The target was a DUF1508 domain-containing protein from Cheoctovirus.

Target sequence: MNRPVFYVDQKEDLEKGTFWWTVSASNGQVILTSEMYGRRRDARKAARSFIGNIGDVPVSFRYFNRNREQVEERFSVGMWMSDSREWFA

Starting binder sequence: SSDEQLRKIRRALEELAKEDPDNAPAVIVALAVVRAAKDFDEAMRQFKLRATSPETAPRYRRMYQRVLDRVEQ

The predicted pose of the binder on its target:
């Protein structure tokens, strides 16, 4: 129900054989770009691990599956529906 | 100590969020970078990398640099 606060996008350049991910704010501006990975699976796993470090905020994770189709997973959406969160104390 | 150095990073991030609330979402991401880092040197390395990343929006590159400036004083 809440809009994502962050978009994490797994990206790839198949000609170079490189994979990475970015974190963007809801305004579309990129906050963070990962290092380059040699396999899609490694980029995806690293992105998922980083999302765990962000904590309980709505995140849309968009990545390419084996068939190069874009998939979306939503994190912490249910937890955000019932609670408010201060960004800093 | 390493704990004191990491607290210095967190304090710098909190000050920057107060100075410019539009950076607050980016501060959350920067704190995640600190949590992912194994120590202070790695956290600083990550911020230096982000301060010069061309894909990162200029506002956020400046934020990373200001953290480095405050911590390295």
């Amino acid at each position: 129900m809440n809009r994502p606060v962050f978009y994490v996008d797994q990206k790839e350049d198949l000609e170079k054989g490189t994979f990475w991910w970015t974190v963007s704010a809801s305004n579309g501006q990129v906050i963070l770009t990962s290092e380059m990975y040699g396999r899609r699976r490694d980029a995806r796993k690293a992105a998922r691990s980083f999302i765990g470090n962000i904590g309980d905020v709505p995140v849309s994770f968009r990545y390419f599956n084996r068939n190069r189709e874009q998939v979306e997973e939503r994190f912490s959406v249910g937890m955000w529906m019932s609670d408010s969160r201060e960004w800093f104390a | 100590s390493s704990d004191e150095q990491l607290r210095k990073i967190r304090r710098a991030l909190e000050e920057l969020a107060k100075e410019d609330p539009d950076n607050a979402p980016a501060v959350i991401v920067a704190l995640a970078v600190v949590r992912a880092a194994k120590d202070f040197d790695e956290a600083m390395r990550q911020f230096k990398l982000r301060a010069t990343s061309p894909e990162t929006a200029p506002r956020y590159r400046r934020m990373y640099q200001r953290v480095l400036d405050r911590v390295e004083q």

All structures and outcomes described here were computed predictions, and none was measured in an experiment.

## Trial 1: A26H/Y64M

In the starting design, which served as the first parent, binder A26 in helix 2 packed against target I31, and Y64 in helix 4 hydrogen-bonded to the backbone of that same residue. The double mutant ranked lower. H26 still touched I31, but M64 made no lasting contact, and binder V33 and Y60 lost some of their original packing. Methionine cannot replace a tyrosine hydroxyl, which may explain the drop, although the bulkier histidine could also have contributed.

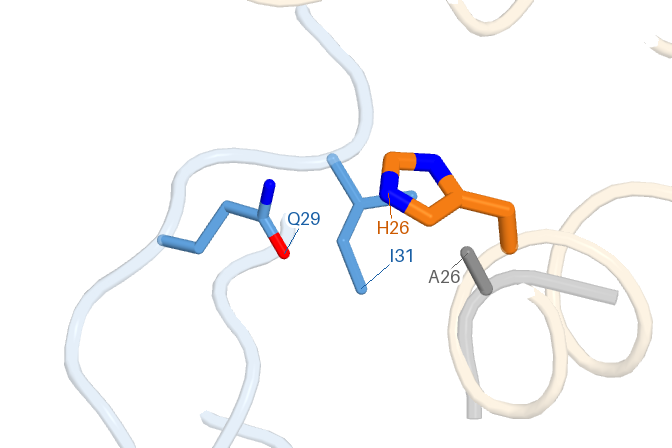
A26H beside target Q29 and I31, with the old side chain in gray, the new one in orange and target residues in blue. Each close-up shows one of several predicted models, with close polar atoms joined by dashes; a bond that most other predictions lack is treated as absent in the text.

## Trial 2: V27S/A36V/Y60H

In helix 2, binder V27 rested on target F88 and A36 grazed target N53, while Y60 in helix 4 lay across target Q29, V30 and I31. Together the mutations ranked far lower than the parent. The model could not place this variant reliably. Making two contact residues smaller and more polar plausibly weakened the predicted binding, but their effects could not be separated.

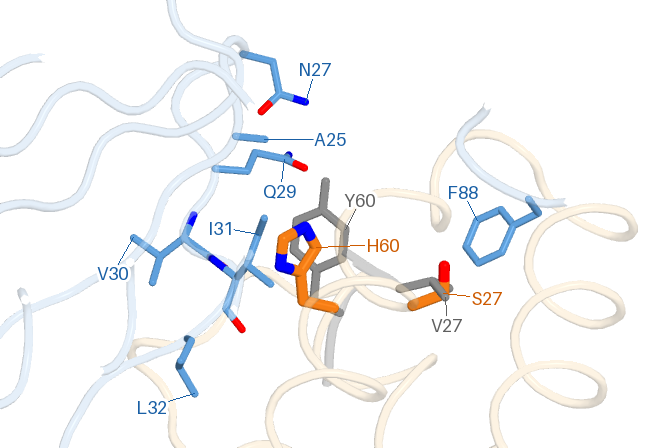
Y60H and V27S, laid onto the parent's pose, near target Q29, V30, I31 and F88.

## Trial 3: Y60F

This mutation removed only the hydroxyl from the binder ring that covered target Q29, V30 and I31. It ranked lower. F60 kept the same partners, while elsewhere binder E55 gained a hydrogen bond to target W20 and binder I28 lost target W87. The local contacts did not explain the apparent preference for tyrosine.

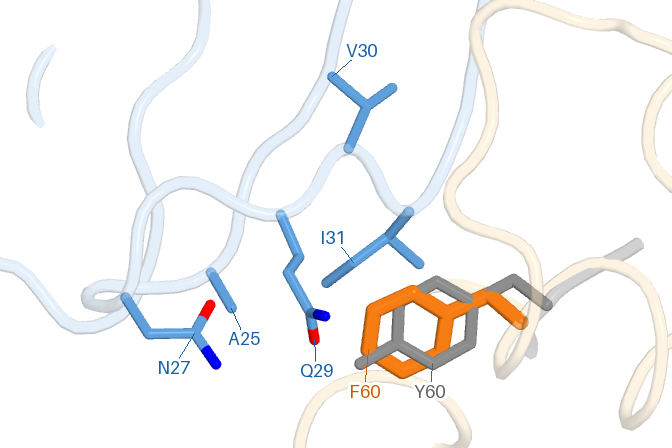
Y60F with target N27, Q29, V30 and I31.

## Trial 4: A32I

The methyl group of binder A32, in helix 2, sat against target F50, N53 and I54. Isoleucine in its place ranked much lower. It reached the same residues, but binder I28 lost target W87 and binder Y60 lost target V30. The helix probably approached the target too closely here to accept a larger side chain without disturbing other contacts.

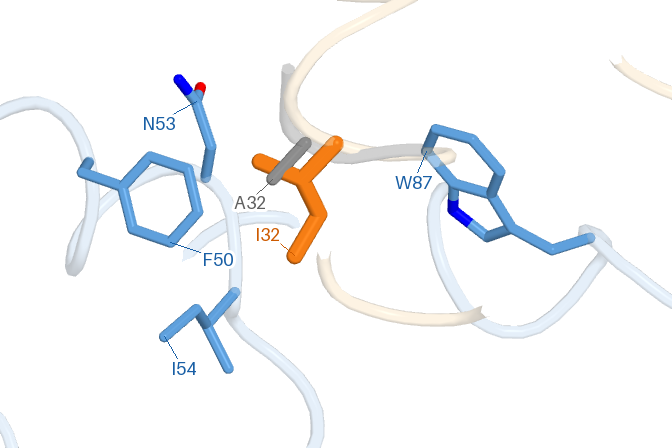
A32I among target F50, N53, I54 and W87.

## Trial 5: E14R/I28L

Binder E14 in helix 1 leaned on target F88, and I28 in helix 2 packed against target F6 and W87. The pair ranked level with the parent and was not kept. R14 had no persistent partner, and L28 retained F6 but not W87. Either both mutations mattered little or their effects offset each other.

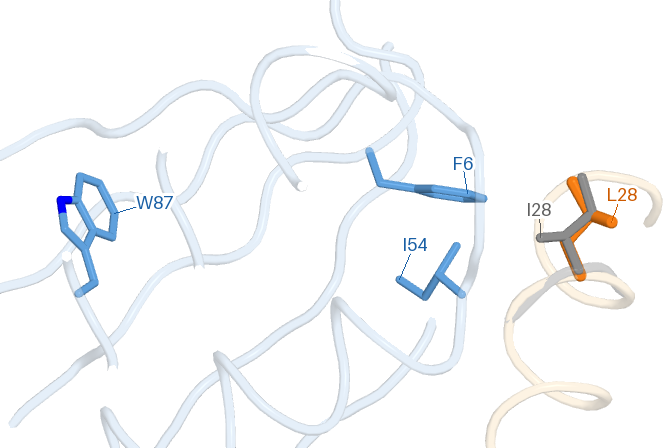
I28L with target F6, I54 and W87.

## Trial 6: V29Y

Binder V29, in helix 2, was nestled in a hydrophobic patch formed by target F6, V23, I31, L32 and F50. The tyrosine variant ranked far lower, and its position on the target was uncertain. A site that enclosed valine so closely probably had no room for a large ring with a polar tip.

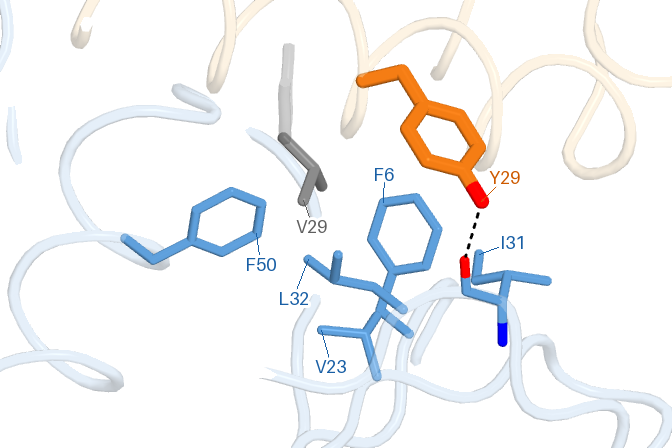
V29Y amid target F6, V23, I31, L32 and F50.

## Trial 7: R35W/E55G

Binder R35 in helix 2 lay against target N53 and hydrogen-bonded to its backbone, while E55, in the loop between helices 3 and 4, formed a salt bridge with target K11. Replacing both gave a design that ranked much lower, with no dependable model of the complex. Tryptophan lacks arginine's flexible, charged donor group, and glycine removes the negative charge and can loosen a loop. Either change could have been responsible.

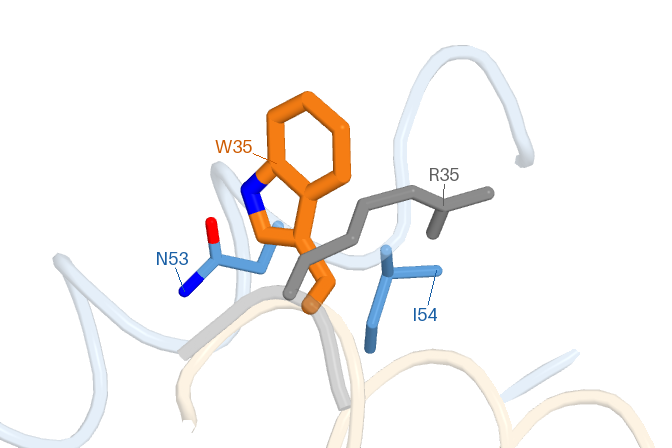
R35W, superposed on the parent's pose, beside target N53 and I54.

## Trial 8: E55R

Here the binder glutamate paired with target K11 was changed alone, reversing its charge. The design ranked far below the parent and could not be positioned with confidence. A long, positive side chain near the target's lysine would be expected to turn attraction into repulsion.

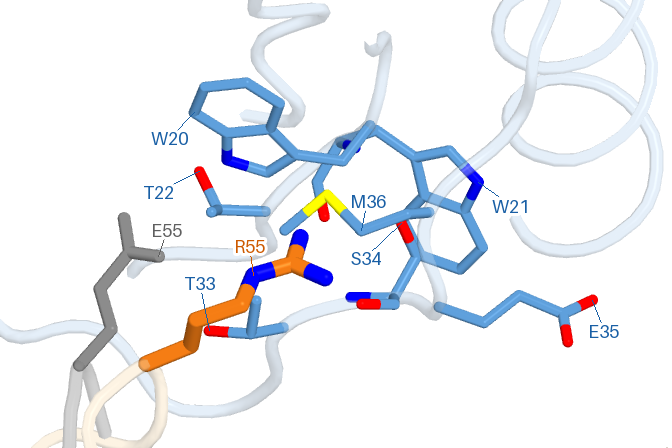
E55R, laid onto the parent's pose, near target W20, T22, T33 and E35.

## Trial 9: E14R

The mutation of binder E14, which touched target F88, was now tested without I28L. It ranked higher and became the parent. R14 itself made no steady contact, but binder E55 and T56 gained hydrogen bonds to target W20 and T33, respectively, while binder Y60 lost target Q29. The benefit was presumably indirect. In hindsight, I28L had probably cancelled it in trial 5, perhaps by giving up W87.

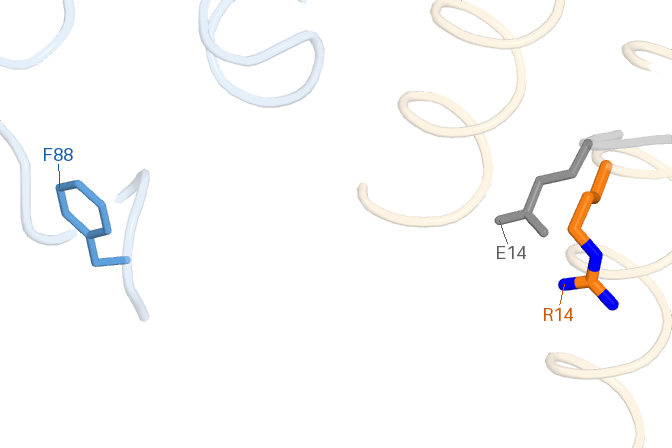
E14R beside target F88.

## Trial 10: A57S

Binder A57, in the loop before helix 4, packed against target Q29 and shared a backbone hydrogen bond with target V30. With serine there, the design ranked far lower. The backbone bond survived, but the packing on Q29 did not. That loss may have contributed, though it seemed a small change for so large a drop.

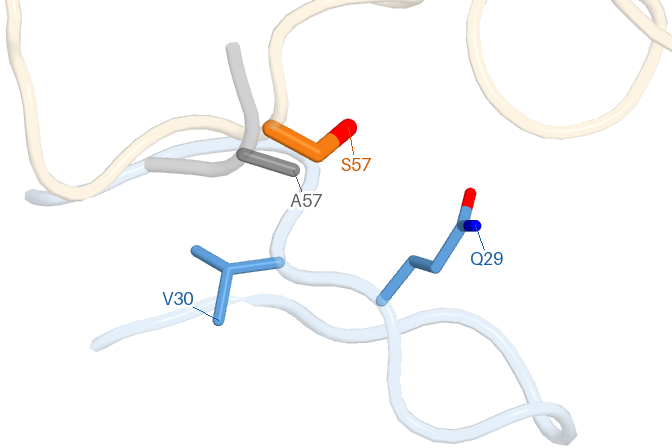
A57S with target Q29 and V30.

## Trial 11: A36V

Binder A36 in helix 2 only brushed target N53. Valine left the ranking essentially unchanged and was not retained. It packed against target F50 and N53, and binder A26 and Y60 regained contact with target I31 and Q29, respectively. This position evidently had room to spare, which made A36V an unlikely cause of the fall in trial 2.

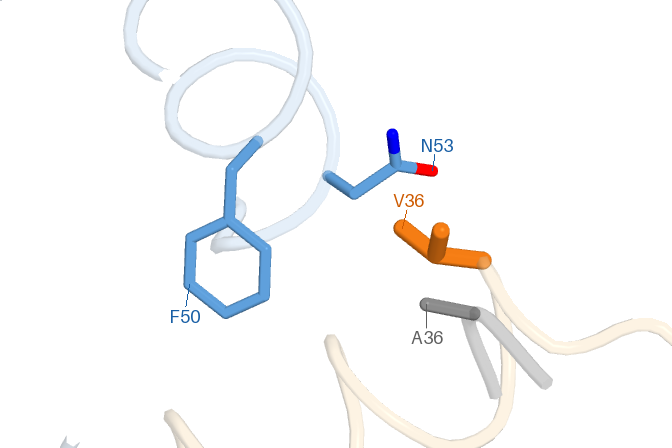
A36V next to target F50 and N53.

## Trial 12: A57S/V67L/D69A

Serine again replaced binder A57, the partner of target Q29 and V30, this time alongside mutations of V67 and D69, helix 4 residues with no regular target contact. The combination ranked higher, and all three mutations were carried forward. S57 kept both the Q29 packing and the backbone bond, and added a side-chain hydrogen bond to the backbone of V30. Binder Y60 recovered Q29, whereas binder T56 lost its hold on target I31 and T33.

L67 and A69 remained clear of the target. Since A57S alone had been unfavorable, the helix 4 mutations apparently supplied the advantage or allowed serine to fit. Leucine and alanine both favor helices and may have steadied the adjoining loop.

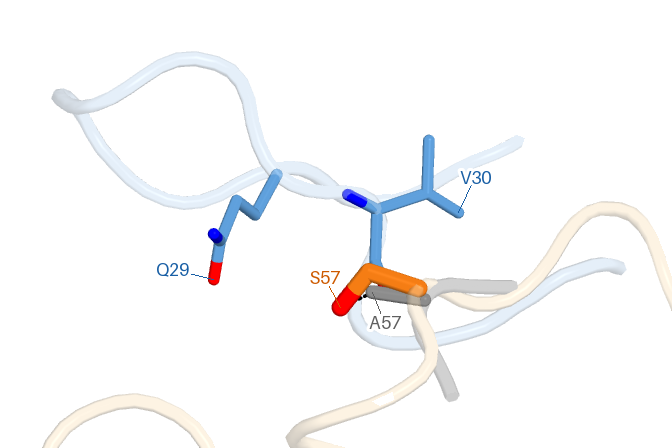
A57S in the triple mutant, with target Q29 and V30.

## Trial 13: R50N/T56V

In the parent, binder R50 in helix 3 packed against target L32 and hydrogen-bonded to the backbone of target T33, while loop residue T56 only skimmed target V30 through T33. This pair ranked higher and became the new parent. N50 preserved arginine's interactions with a shorter, neutral side chain, and V56 packed against I31, L32 and T33. Binder R45 also gained a salt bridge with target E35, and binder E55 settled against target W20, although binder Y60 slipped off Q29. Exchanging threonine's hydroxyl for a methyl plausibly suited this largely nonpolar strand, but neither mutation was tested alone.

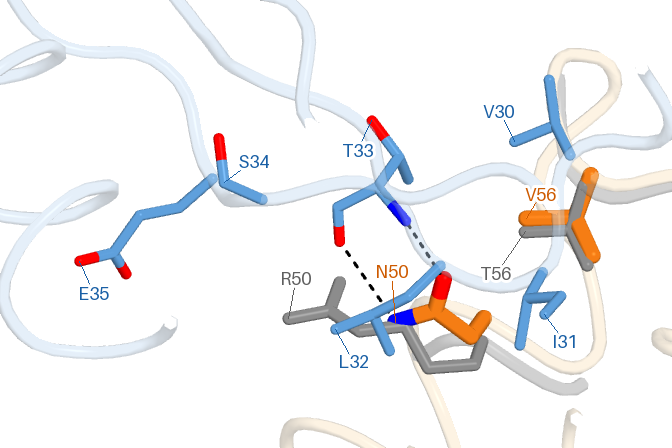
R50N and T56V along target V30 through E35.

## Trial 14: V56T/Q65R

Binder V56, packed against target I31, L32 and T33, was returned to threonine, and Q65, a helix 4 residue without a steady partner, became arginine. The ranking hardly moved, so the parent stayed. T56 traded the packing for a hydrogen bond to T33, binder E55 picked up contacts with target T22 and T33, and R65 stayed free. Position 56 seemed to accept either residue, suggesting that R50N had mattered in trial 13, although Q65R clouded the comparison.

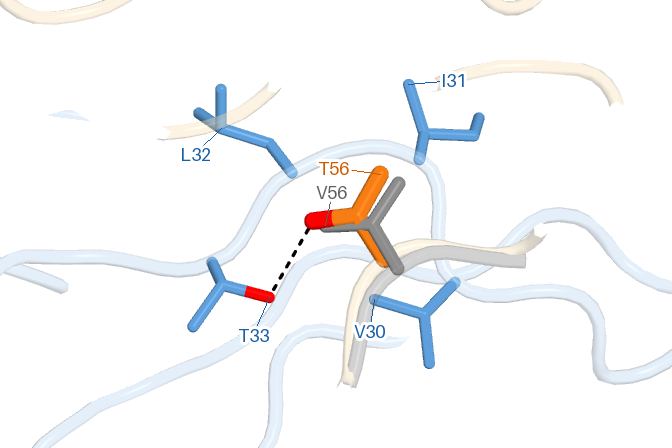
V56T with target V30, I31, L32 and T33.

## Trial 15: A32L

Binder A32, still seated against target F50, N53 and I54, was replaced by leucine. This variant ranked lower than the parent. L32 kept F50 and I54 and reached target W87 instead of N53, and binder I28 found target W80. However, binder P25 lost target F6, and binder V29 lost target V23 and F50. As with isoleucine, the extra bulk appeared to disrupt packing elsewhere, here at the hydrophobic center of the interface.

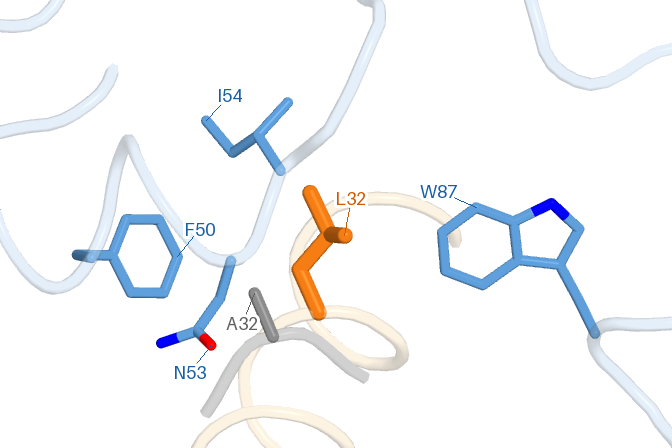
A32L among target F50, N53, I54 and W87.

## Trial 16: V27A/E55D

Binder V27 no longer had a steady partner in the parent, whereas E55 formed the salt bridge to target K11, hydrogen-bonded to target W20 and T33, and packed on W20. The shortened side chains ranked about the same as the parent and were not adopted. A27 touched target F88 and binder Y60 regained target Q29, but D55 merely grazed target V30 and T33. Set beside E55R, this suggested that the charge at position 55 mattered more than glutamate's particular bonds, unless V27A had masked a loss.

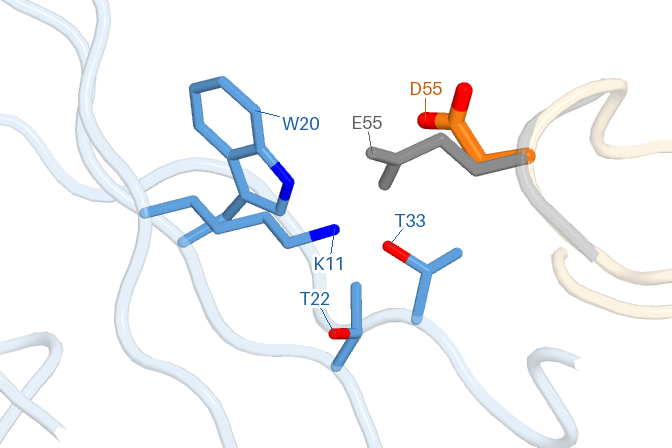
E55D with target K11, W20, T22 and T33.

## Trial 17: A24S/R45K

Binder A24 in helix 2 had no consistent target contact, and R45 in helix 3 was paired with target E35. Mutating both made no appreciable difference to the ranking, and the parent was retained. S24 remained unengaged and K45 preserved the salt bridge, so either positive side chain appeared to serve.

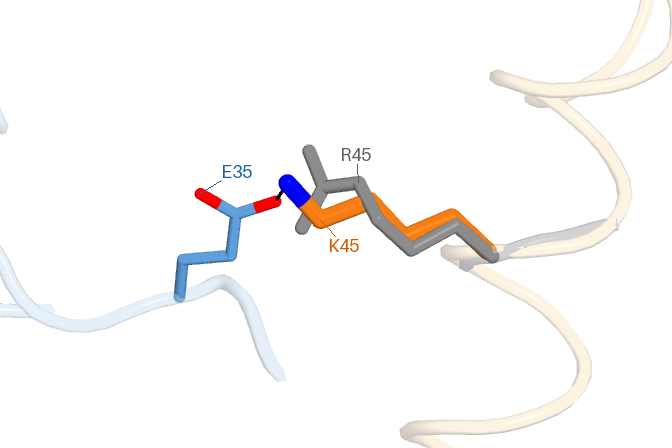
R45K opposite target E35.

## Trial 18: A30G/A36V/R66Q

Binder A30 in helix 2 and R66 in helix 4 made no lasting contact with the target, while A36 lightly touched target F50 and N53. This variant ranked alongside the parent and did not replace it. G30 and Q66 gained no partners, and V36 again packed against F50 and N53. Binder E55 reached target T22, while binder V29 lost target V23. As in trial 11, fuller packing at position 36 brought no evident advantage.

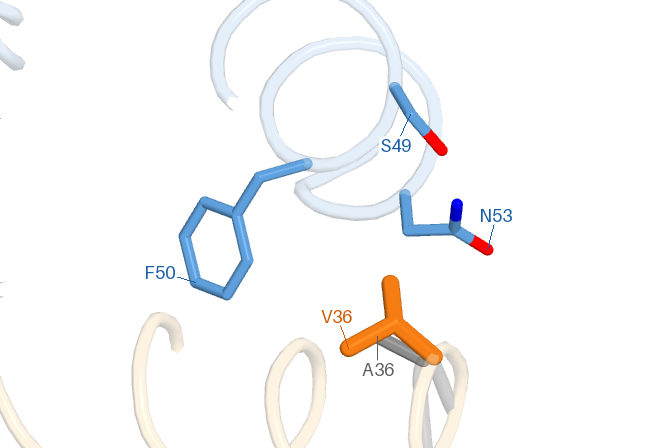
A36V with target S49, F50 and N53.

## The final design and the target's preferences

The best design emerged from trial 13. It carried E14R/R50N/T56V/A57S/V67L/D69A and ranked far higher than the starting design, with a confidently predicted interface.

Final binder sequence: SSDEQLRKIRRALRELAKEDPDNAPAVIVALAVVRAAKDFDEAMRQFKLNATSPEVSPRYRRMYQRLLARVEQ

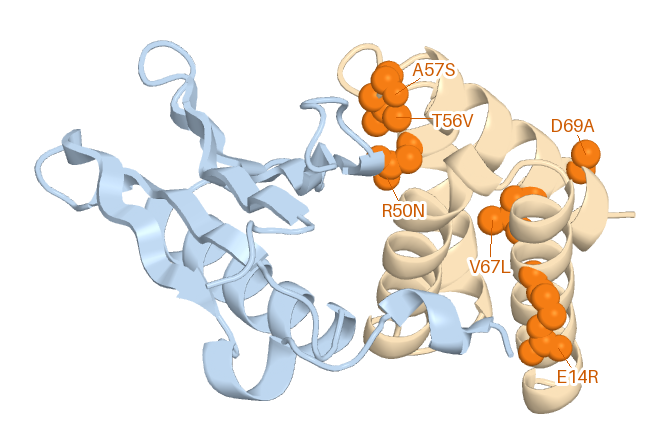
The final complex, with the target in pale blue, the binder in pale orange and side chains that differ from the start as orange spheres.

The predictions favored compact, nonpolar side chains on binder helix 2, where P25, I28, V29, A32 and V33 covered the target's hydrophobic face around F6, V23, I31, L32, F50, I54 and W87. Valine suited position 29, alanine suited position 32, and isoleucine was probably preferable to leucine at 28. Position 36 accepted alanine or valine.

Around this core, the favored design bonded to the target's backbone, with binder R35 reaching N53, N50 reaching T33, S57 reaching V30 and Y64 reaching I31. Binder position 60, lying on target I31, preferred tyrosine to phenylalanine, and position 56 accepted valine or threonine. Charges were complementary, with an acidic residue at binder position 55 near target K11 and a basic one at 45 opposite target E35. R14 and the helix 4 pair L67/A69 belonged to higher-ranking designs without steadily touching the target.

The predictions argued against added bulk at binder positions 29 and 32, a positive charge at 55, and serine at 57 without the accompanying helix 4 mutations. Less certainly, since they were only changed in combination, they also favored keeping R35 and Y64 as hydrogen-bond donors to the target's backbone.